A tryptophan in a loop marks this site on a DUF2750 domain-containing protein from Moraxella. The loop mixes hydrophobic and acidic residues, and neighboring helices complete the surface.

The target sequence is: MSNTRLYPVFCLERNIEINDLPKMIDWAYANAGSQTVVILNEEEVRYYESTGLWGIISEETDNWLFGLHEDDWIFDFDIMQNIINAINSKYIKIDQTVGKILFILDYAIANQKSVVFYL

The starting design, a helical minibinder of 63 residues, is: SPRYDRINRRLQALPKDAPPLLFRLVNEMKYELEDLGLGGTPEGRDAILDYAEAYIDAVRAAQ

Co-folded model of the target and the binder:
Amino acid sequence: MSNTRLYPVFCLERNIEINDLPKMIDWAYANAGSQTVVILNEEEVRYYESTGLWGIISEETDNWLFGLHEDDWIFDFDIMQNIINAINSKYIKIDQTVGKILFILDYAIANQKSVVFYL
Amino acid sequence: SPRYDRINRRLQALPKDAPPLLFRLVNEMKYELEDLGLGGTPEGRDAILDYAEAYIDAVRAAQ
């Protein structure tokens, strides 16, 4: 592993204020392996780019800057579901790497959470 | 970011296929900037925003 940076994608209560987000990002790093926290490495992040995952999220969130070195906080459950549907439409087979993103989005909808992508 | 907001508004005023194409180009650029050690830096972000402005100007000039 030539890159030590890690990229959390995690669920967050919808009532958490923006001023508390840095503390919750620290919490996410400390809680890798929680069912509400996914920690990605550089290889996974590049795999998502090469297979079009970031493009799907960019289109559904209307955020052309989405991706590496940006944070995004998604609250809208319809947007999350649209991302899920688009992933399932684009990928013939959901591997473990793409499955991590589907799991977090499904969990957030089912439990009425927001999702943070800290990339 | 006020600069991002201004660029975004100009971009969204273009034909529908312009924002997705810019995204693809920006994302490729982010990985090149990372390889150059400029990922996540103010210089790297400025380069991305400069590129986006040039892209928008070029698309509008072609209309």

Every structure and binding effect described here is computed, not measured.

At the start, binder Ile7, Leu11, Leu22, Phe23, Val26 and Ala52 gather around that tryptophan, target Trp64. Binder Lys30 hydrogen-bonds to the target loop's backbone at Leu65 and Leu68.

With Leu22 to Phe and Lys30 to Arg, both in helix 2, the binder is predicted to fall far short of the starting design. Phe22 still meets target Trp64, but Arg30 trades the lysine's bonds for target Glu49 and the Phe66 backbone, and the binder shifts.

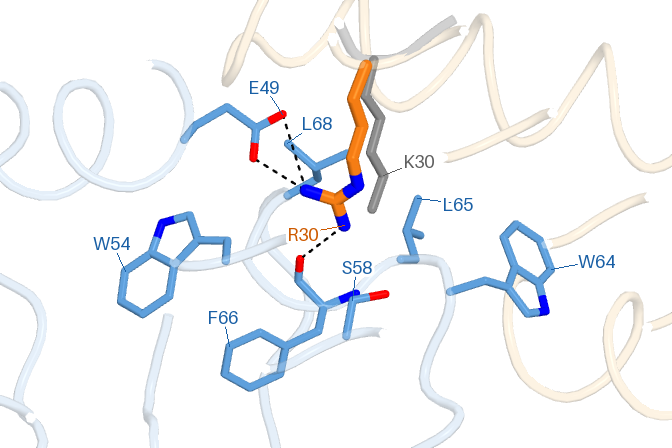
Lys30 to Arg near target Glu49 and Phe66, with the old binder laid onto the new pose, the old side chain gray, the new orange and target residues blue. The close-ups each come from a single predicted structure, whose polar contacts are dashed; the text counts only contacts that most of the models share.

The modelled affinity of the Lys30 to Ala and Tyr31 to Lys mutant comes out far behind the start. No reliable complex emerges. Alanine cannot make the lysine's bonds, and the ring that lay against target Arg46, Glu49 and Leu68 is gone; either loss could matter.

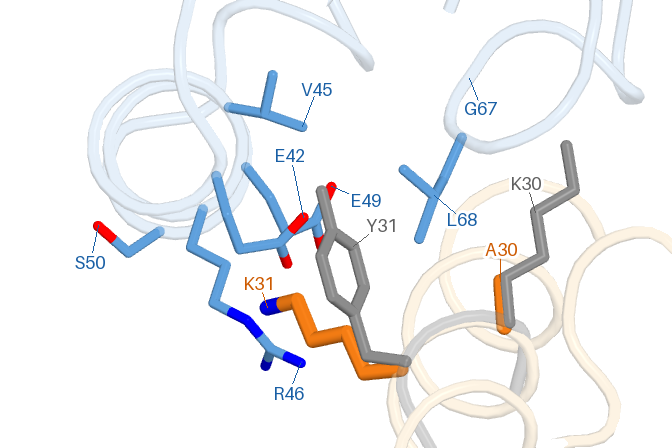
Lys30 to Ala and Tyr31 to Lys, laid onto the earlier pose, near target Arg46, Glu49 and Leu68.

Consider Tyr4 to Arg, in helix 1, with Lys30 to Arg, which greatly worsens predicted binding. Both original residues held the target loop, but the mutant cannot be placed with confidence, so no new contacts explain the result.

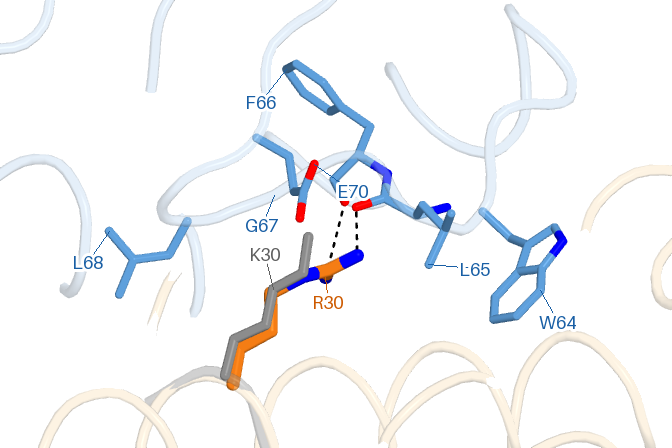
Lys30 to Arg beside target Leu65, Phe66, Leu68 and Glu70.

For computed binding, Val26 to Ala with Lys30 to Arg is strongly detrimental. The smaller alanine in helix 2 hardly reaches target Trp64, and Arg30 again turns to target Glu49 and Phe66. That salt bridge to Glu49 apparently cannot repay the lost packing and backbone bonds.

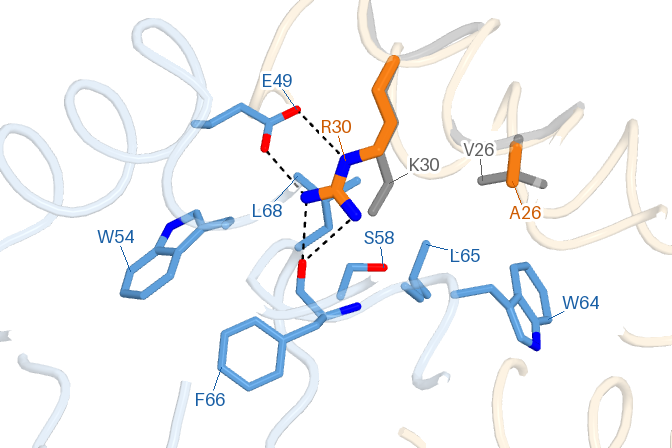
Val26 to Ala and Lys30 to Arg near target Glu49, Trp64 and Phe66, with the old binder laid onto the new pose.

In the model, the affinity of the Pro19 to Arg and Arg45 to Leu mutant declines relative to the start. Arg19, in helix 2, gains a salt bridge to target Asp62, while helix 3 gives up its bridge to target Glu70, a charge leucine cannot answer. Binder Asn27 also loses its hydrogen bond to target Glu49.

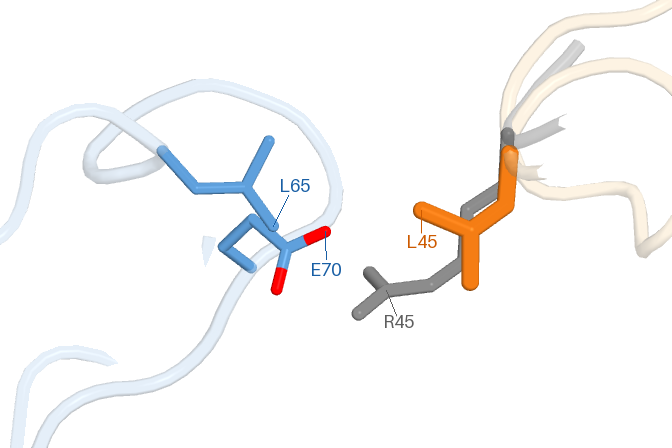
Arg45 to Leu beside target Leu65 and Glu70.

With Asn8 to Arg and Glu34 to Asn, the binder is expected to underperform the start. In helix 1, Arg8 exchanges a hydrogen bond to target Trp64 for pairing with Asp62. In helix 2, the shorter Asn34 keeps target His69 but leaves Leu68. Binder Phe23 and Val26 also lose Trp64, perhaps outweighing the new salt bridge.

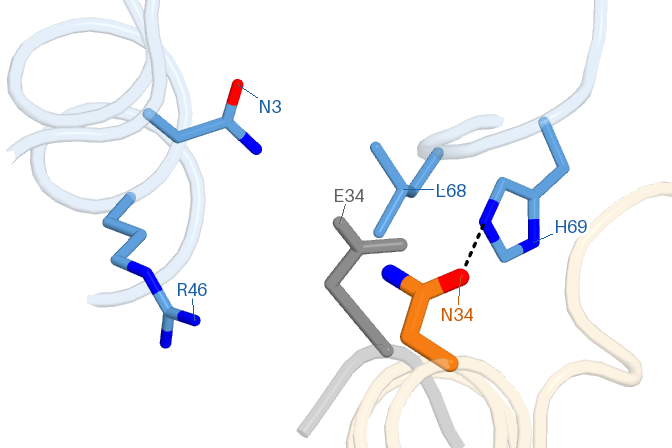
Glu34 to Asn near target Leu68 and His69.

The predicted affinity of the Phe23 to Ile and Ala52 to Val mutant comes out far behind the start. Both new residues touch target Trp64, but Ile23 lacks the ring's contacts with target Trp54 and Gly55, and binder Leu22 and Val26 come off Trp64. The branched side chains may fit this cluster poorly.

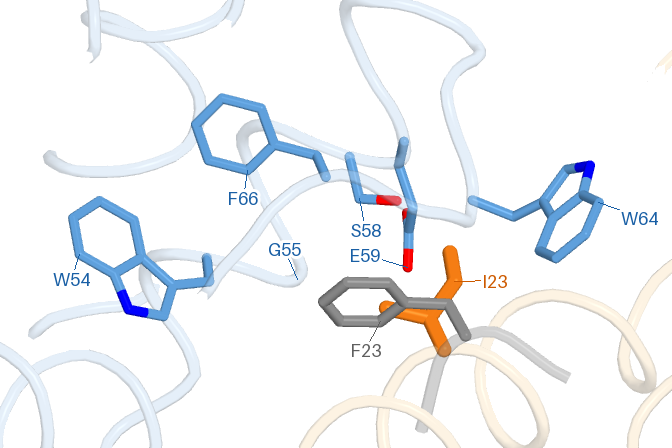
Phe23 to Ile among target Trp54, Gly55, Ser58 and Trp64.

Consider Leu22 to Phe with Asp35 to Tyr, which sharply weakens computed binding. Leu22 lay against target Trp64, while Asp35, further along helix 2, had no steady partner. Crowding is possible, but without a dependable structure the cause stays open.

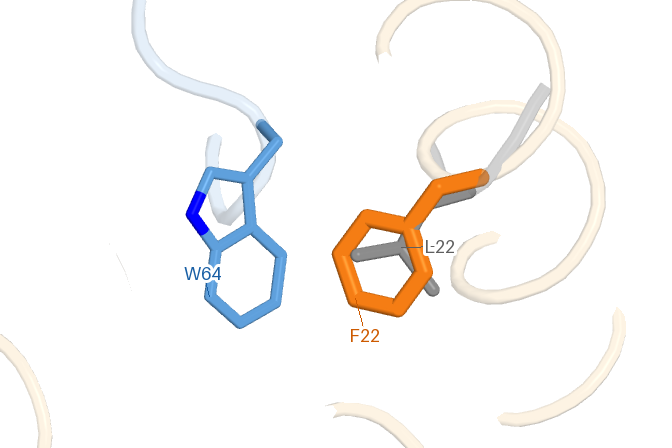
Leu22 to Phe, laid onto the earlier pose, beside target Trp64.

For predicted binding, Pro19 to Arg with Asn27 to Gln is beneficial. Where proline only grazed target Trp64, Arg19 pairs with Asp62. The longer Gln27 leaves target Glu49 to reach Trp54 and the Phe66 backbone. Arg19 also appeared in a weaker mutant, so its partner swap seems to matter. Both swaps are carried forward in the best design so far.

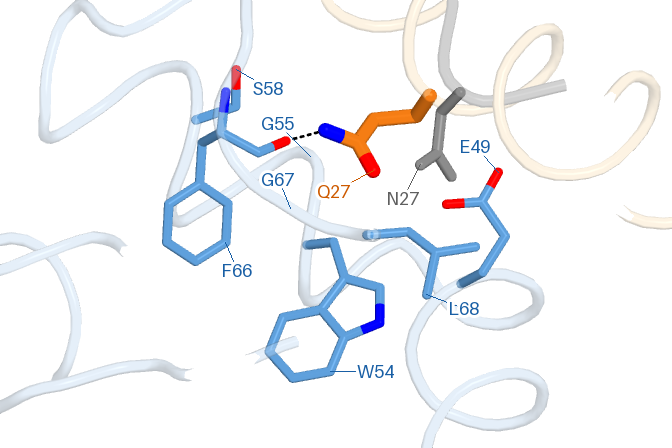
Asn27 to Gln near target Glu49, Trp54 and Phe66.

In the model, the affinity of the Tyr4 to Arg and Tyr31 to Phe mutant improves over the best design so far. The binder shifts, and Arg4 replaces a hydrogen bond to target Asn63 with one to the Leu65 backbone, adding salt bridges to Glu70 and Asp72. Phe31 keeps the ring's packing but loses the hydrogen bond to target Trp54. Charge pairing plausibly helps, though neither swap is isolated. Both are kept.

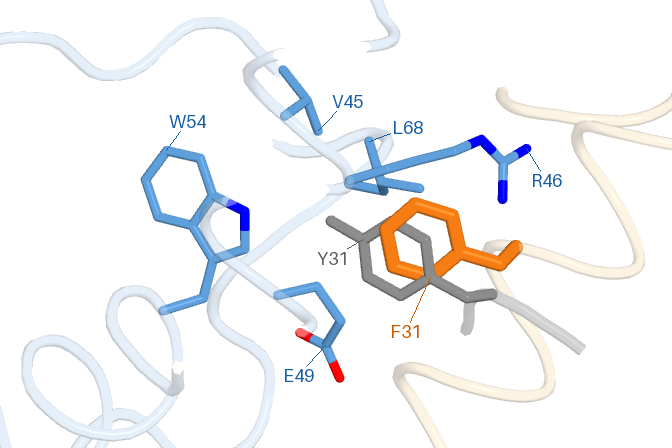
Tyr31 to Phe among target Val45, Arg46, Glu49, Trp54 and Leu68.

With Leu22 to Val and Lys30 to Ile, the binder is predicted to trail the best design so far by a wide margin. Its placement is uncertain, but valine has less reach toward target Trp64, and isoleucine's side chain cannot hydrogen-bond to the loop.

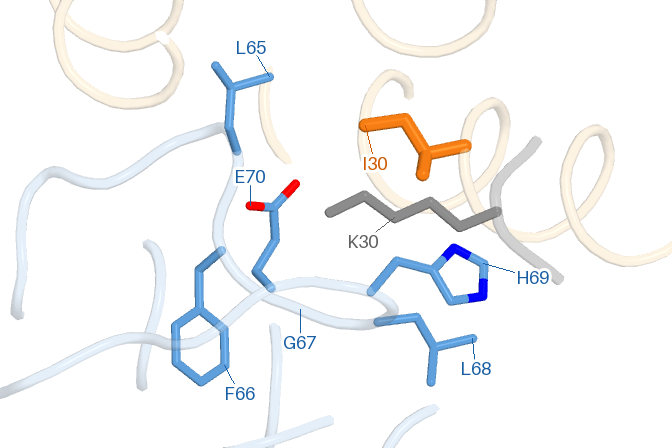
Lys30 to Ile, laid onto the earlier pose, near target Leu65, Leu68 and His69.

The computed affinity of the Lys30 to Arg and Glu34 to Gln mutant comes out ahead of the best design so far. Arg30 now preserves the backbone bonds to target Leu65 and Leu68, adds one to Phe66 and pairs with Glu70. Gln34 gives up a salt bridge to target Arg5, keeps Tyr7 and His69, and rests against Leu68. Given its earlier showing, arginine at position 30 probably depends on the surrounding swaps. Both changes are kept.

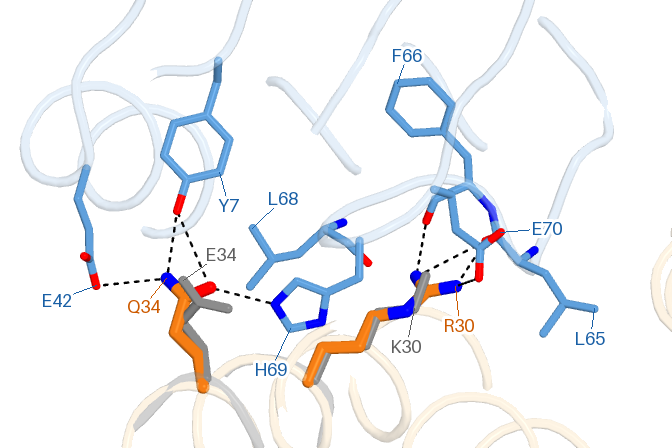
Lys30 to Arg and Glu34 to Gln near target Tyr7, Leu65, Leu68, His69 and Glu70.

Consider Arg4 to His with Gln34 to Leu, which worsens predicted binding relative to this new design. His4 retains only contact with target Leu65. Leu34 touches target Glu42 and Leu68 but cannot hydrogen-bond to Tyr7 or His69. Packing alone seems a poor substitute for these polar contacts.

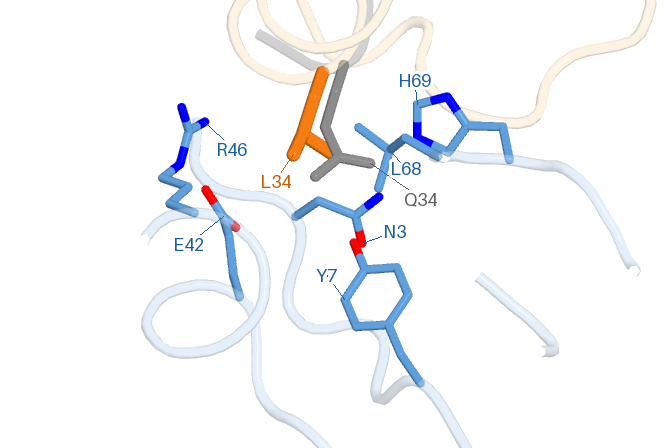
Gln34 to Leu near target Tyr7, Glu42, Leu68 and His69.

For modelled binding, Gln12 to Arg with Pro20 to Lys is roughly neutral. Arg12, in helix 1, adds a salt bridge to its existing partner, target Asp62, and Lys20, in helix 2, adds one to target Glu59. Binder Leu22 and Phe23 lose target Trp64, possibly cancelling the gain. Neither swap is kept.

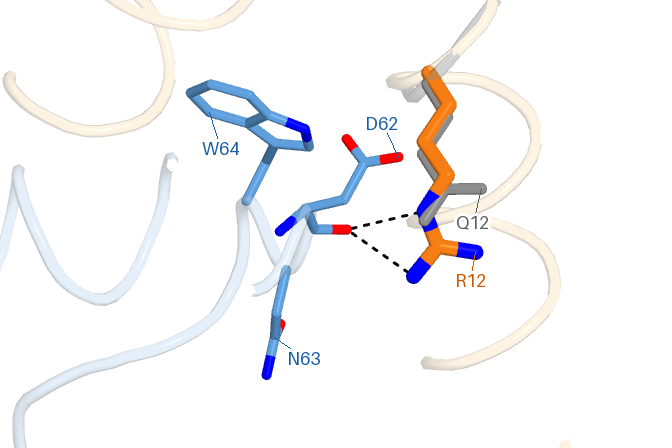
Gln12 to Arg beside target Asp62, Asn63 and Trp64.

In the model, the affinity of the Arg4 to Tyr and Gln12 to Arg mutant declines steeply from the best design so far. Tyr4 lies against target Trp64 and Leu65 without bridging to Glu70 and Asp72, and the binder moves. Arg12 pairs with target Asp62 as in the neutral mutant, so position 4 is the likelier cause.

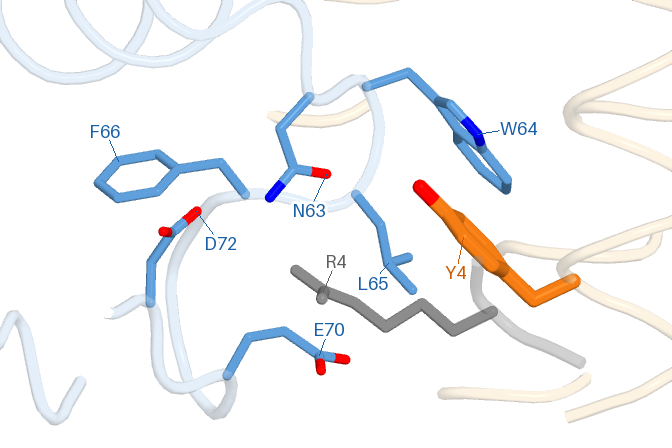
Arg4 to Tyr near target Trp64, Leu65, Glu70 and Asp72.

With Arg30 to Tyr and Asp35 to Asn, the binder is expected to fall far below the best design so far. Tyr30 reaches the backbone of target Leu119 but abandons the loop's backbone and Glu70. Asn35 removes a like charge near target Glu42, while reducing the Arg46 salt bridge to a hydrogen bond. The lost hold on the loop probably weighs more.

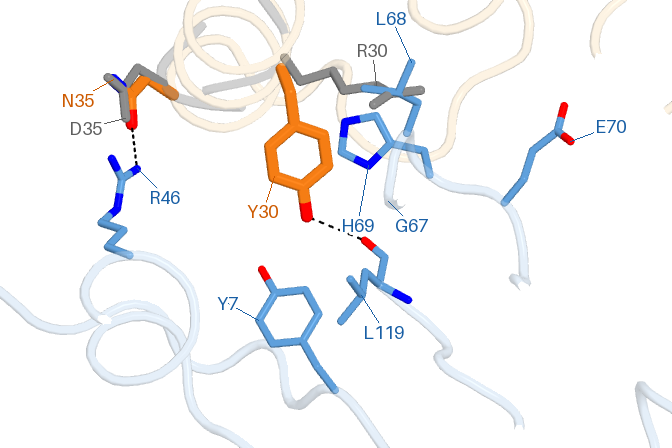
Arg30 to Tyr and Asp35 to Asn near target Arg46, Leu68, Glu70 and Leu119.

The best design overall combines Tyr4 to Arg, Pro19 to Arg, Asn27 to Gln, Lys30 to Arg, Tyr31 to Phe and Glu34 to Gln. It is predicted to bind far better than the start, with a confidently modelled interface.

Its sequence is: SPRRDRINRRLQALPKDARPLLFRLVQEMRFELQDLGLGGTPEGRDAILDYAEAYIDAVRAAQ

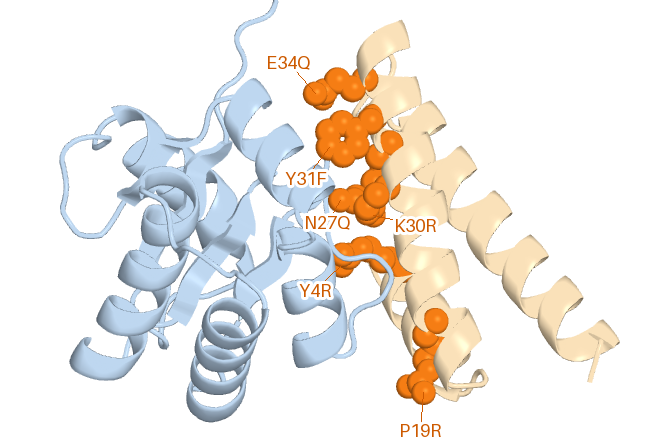
The whole final complex, with the target pale blue, the binder pale orange and side chains that differ from the start as orange spheres.

The predictions favor a binder that surrounds target Trp64 with hydrophobic side chains, here Leu11, Leu22 and Phe23, and lays an aromatic ring at position 31 against target Val45, Arg46, Glu49 and Leu68. They favor a long, positive hydrogen-bond donor at position 30 for the loop's backbone, arginine at 4 for target Glu70 and Asp72, and glutamines at 27 and 34 for target Glu49, Tyr7 and His69. These preferences come from paired swaps and depend on context: the arginines at 4 and 30 fare badly together in the starting design. The predictions discourage uncharged replacements at 30, resizing the hydrophobic residues around Trp64, and adding peripheral salt bridges at the expense of that packing.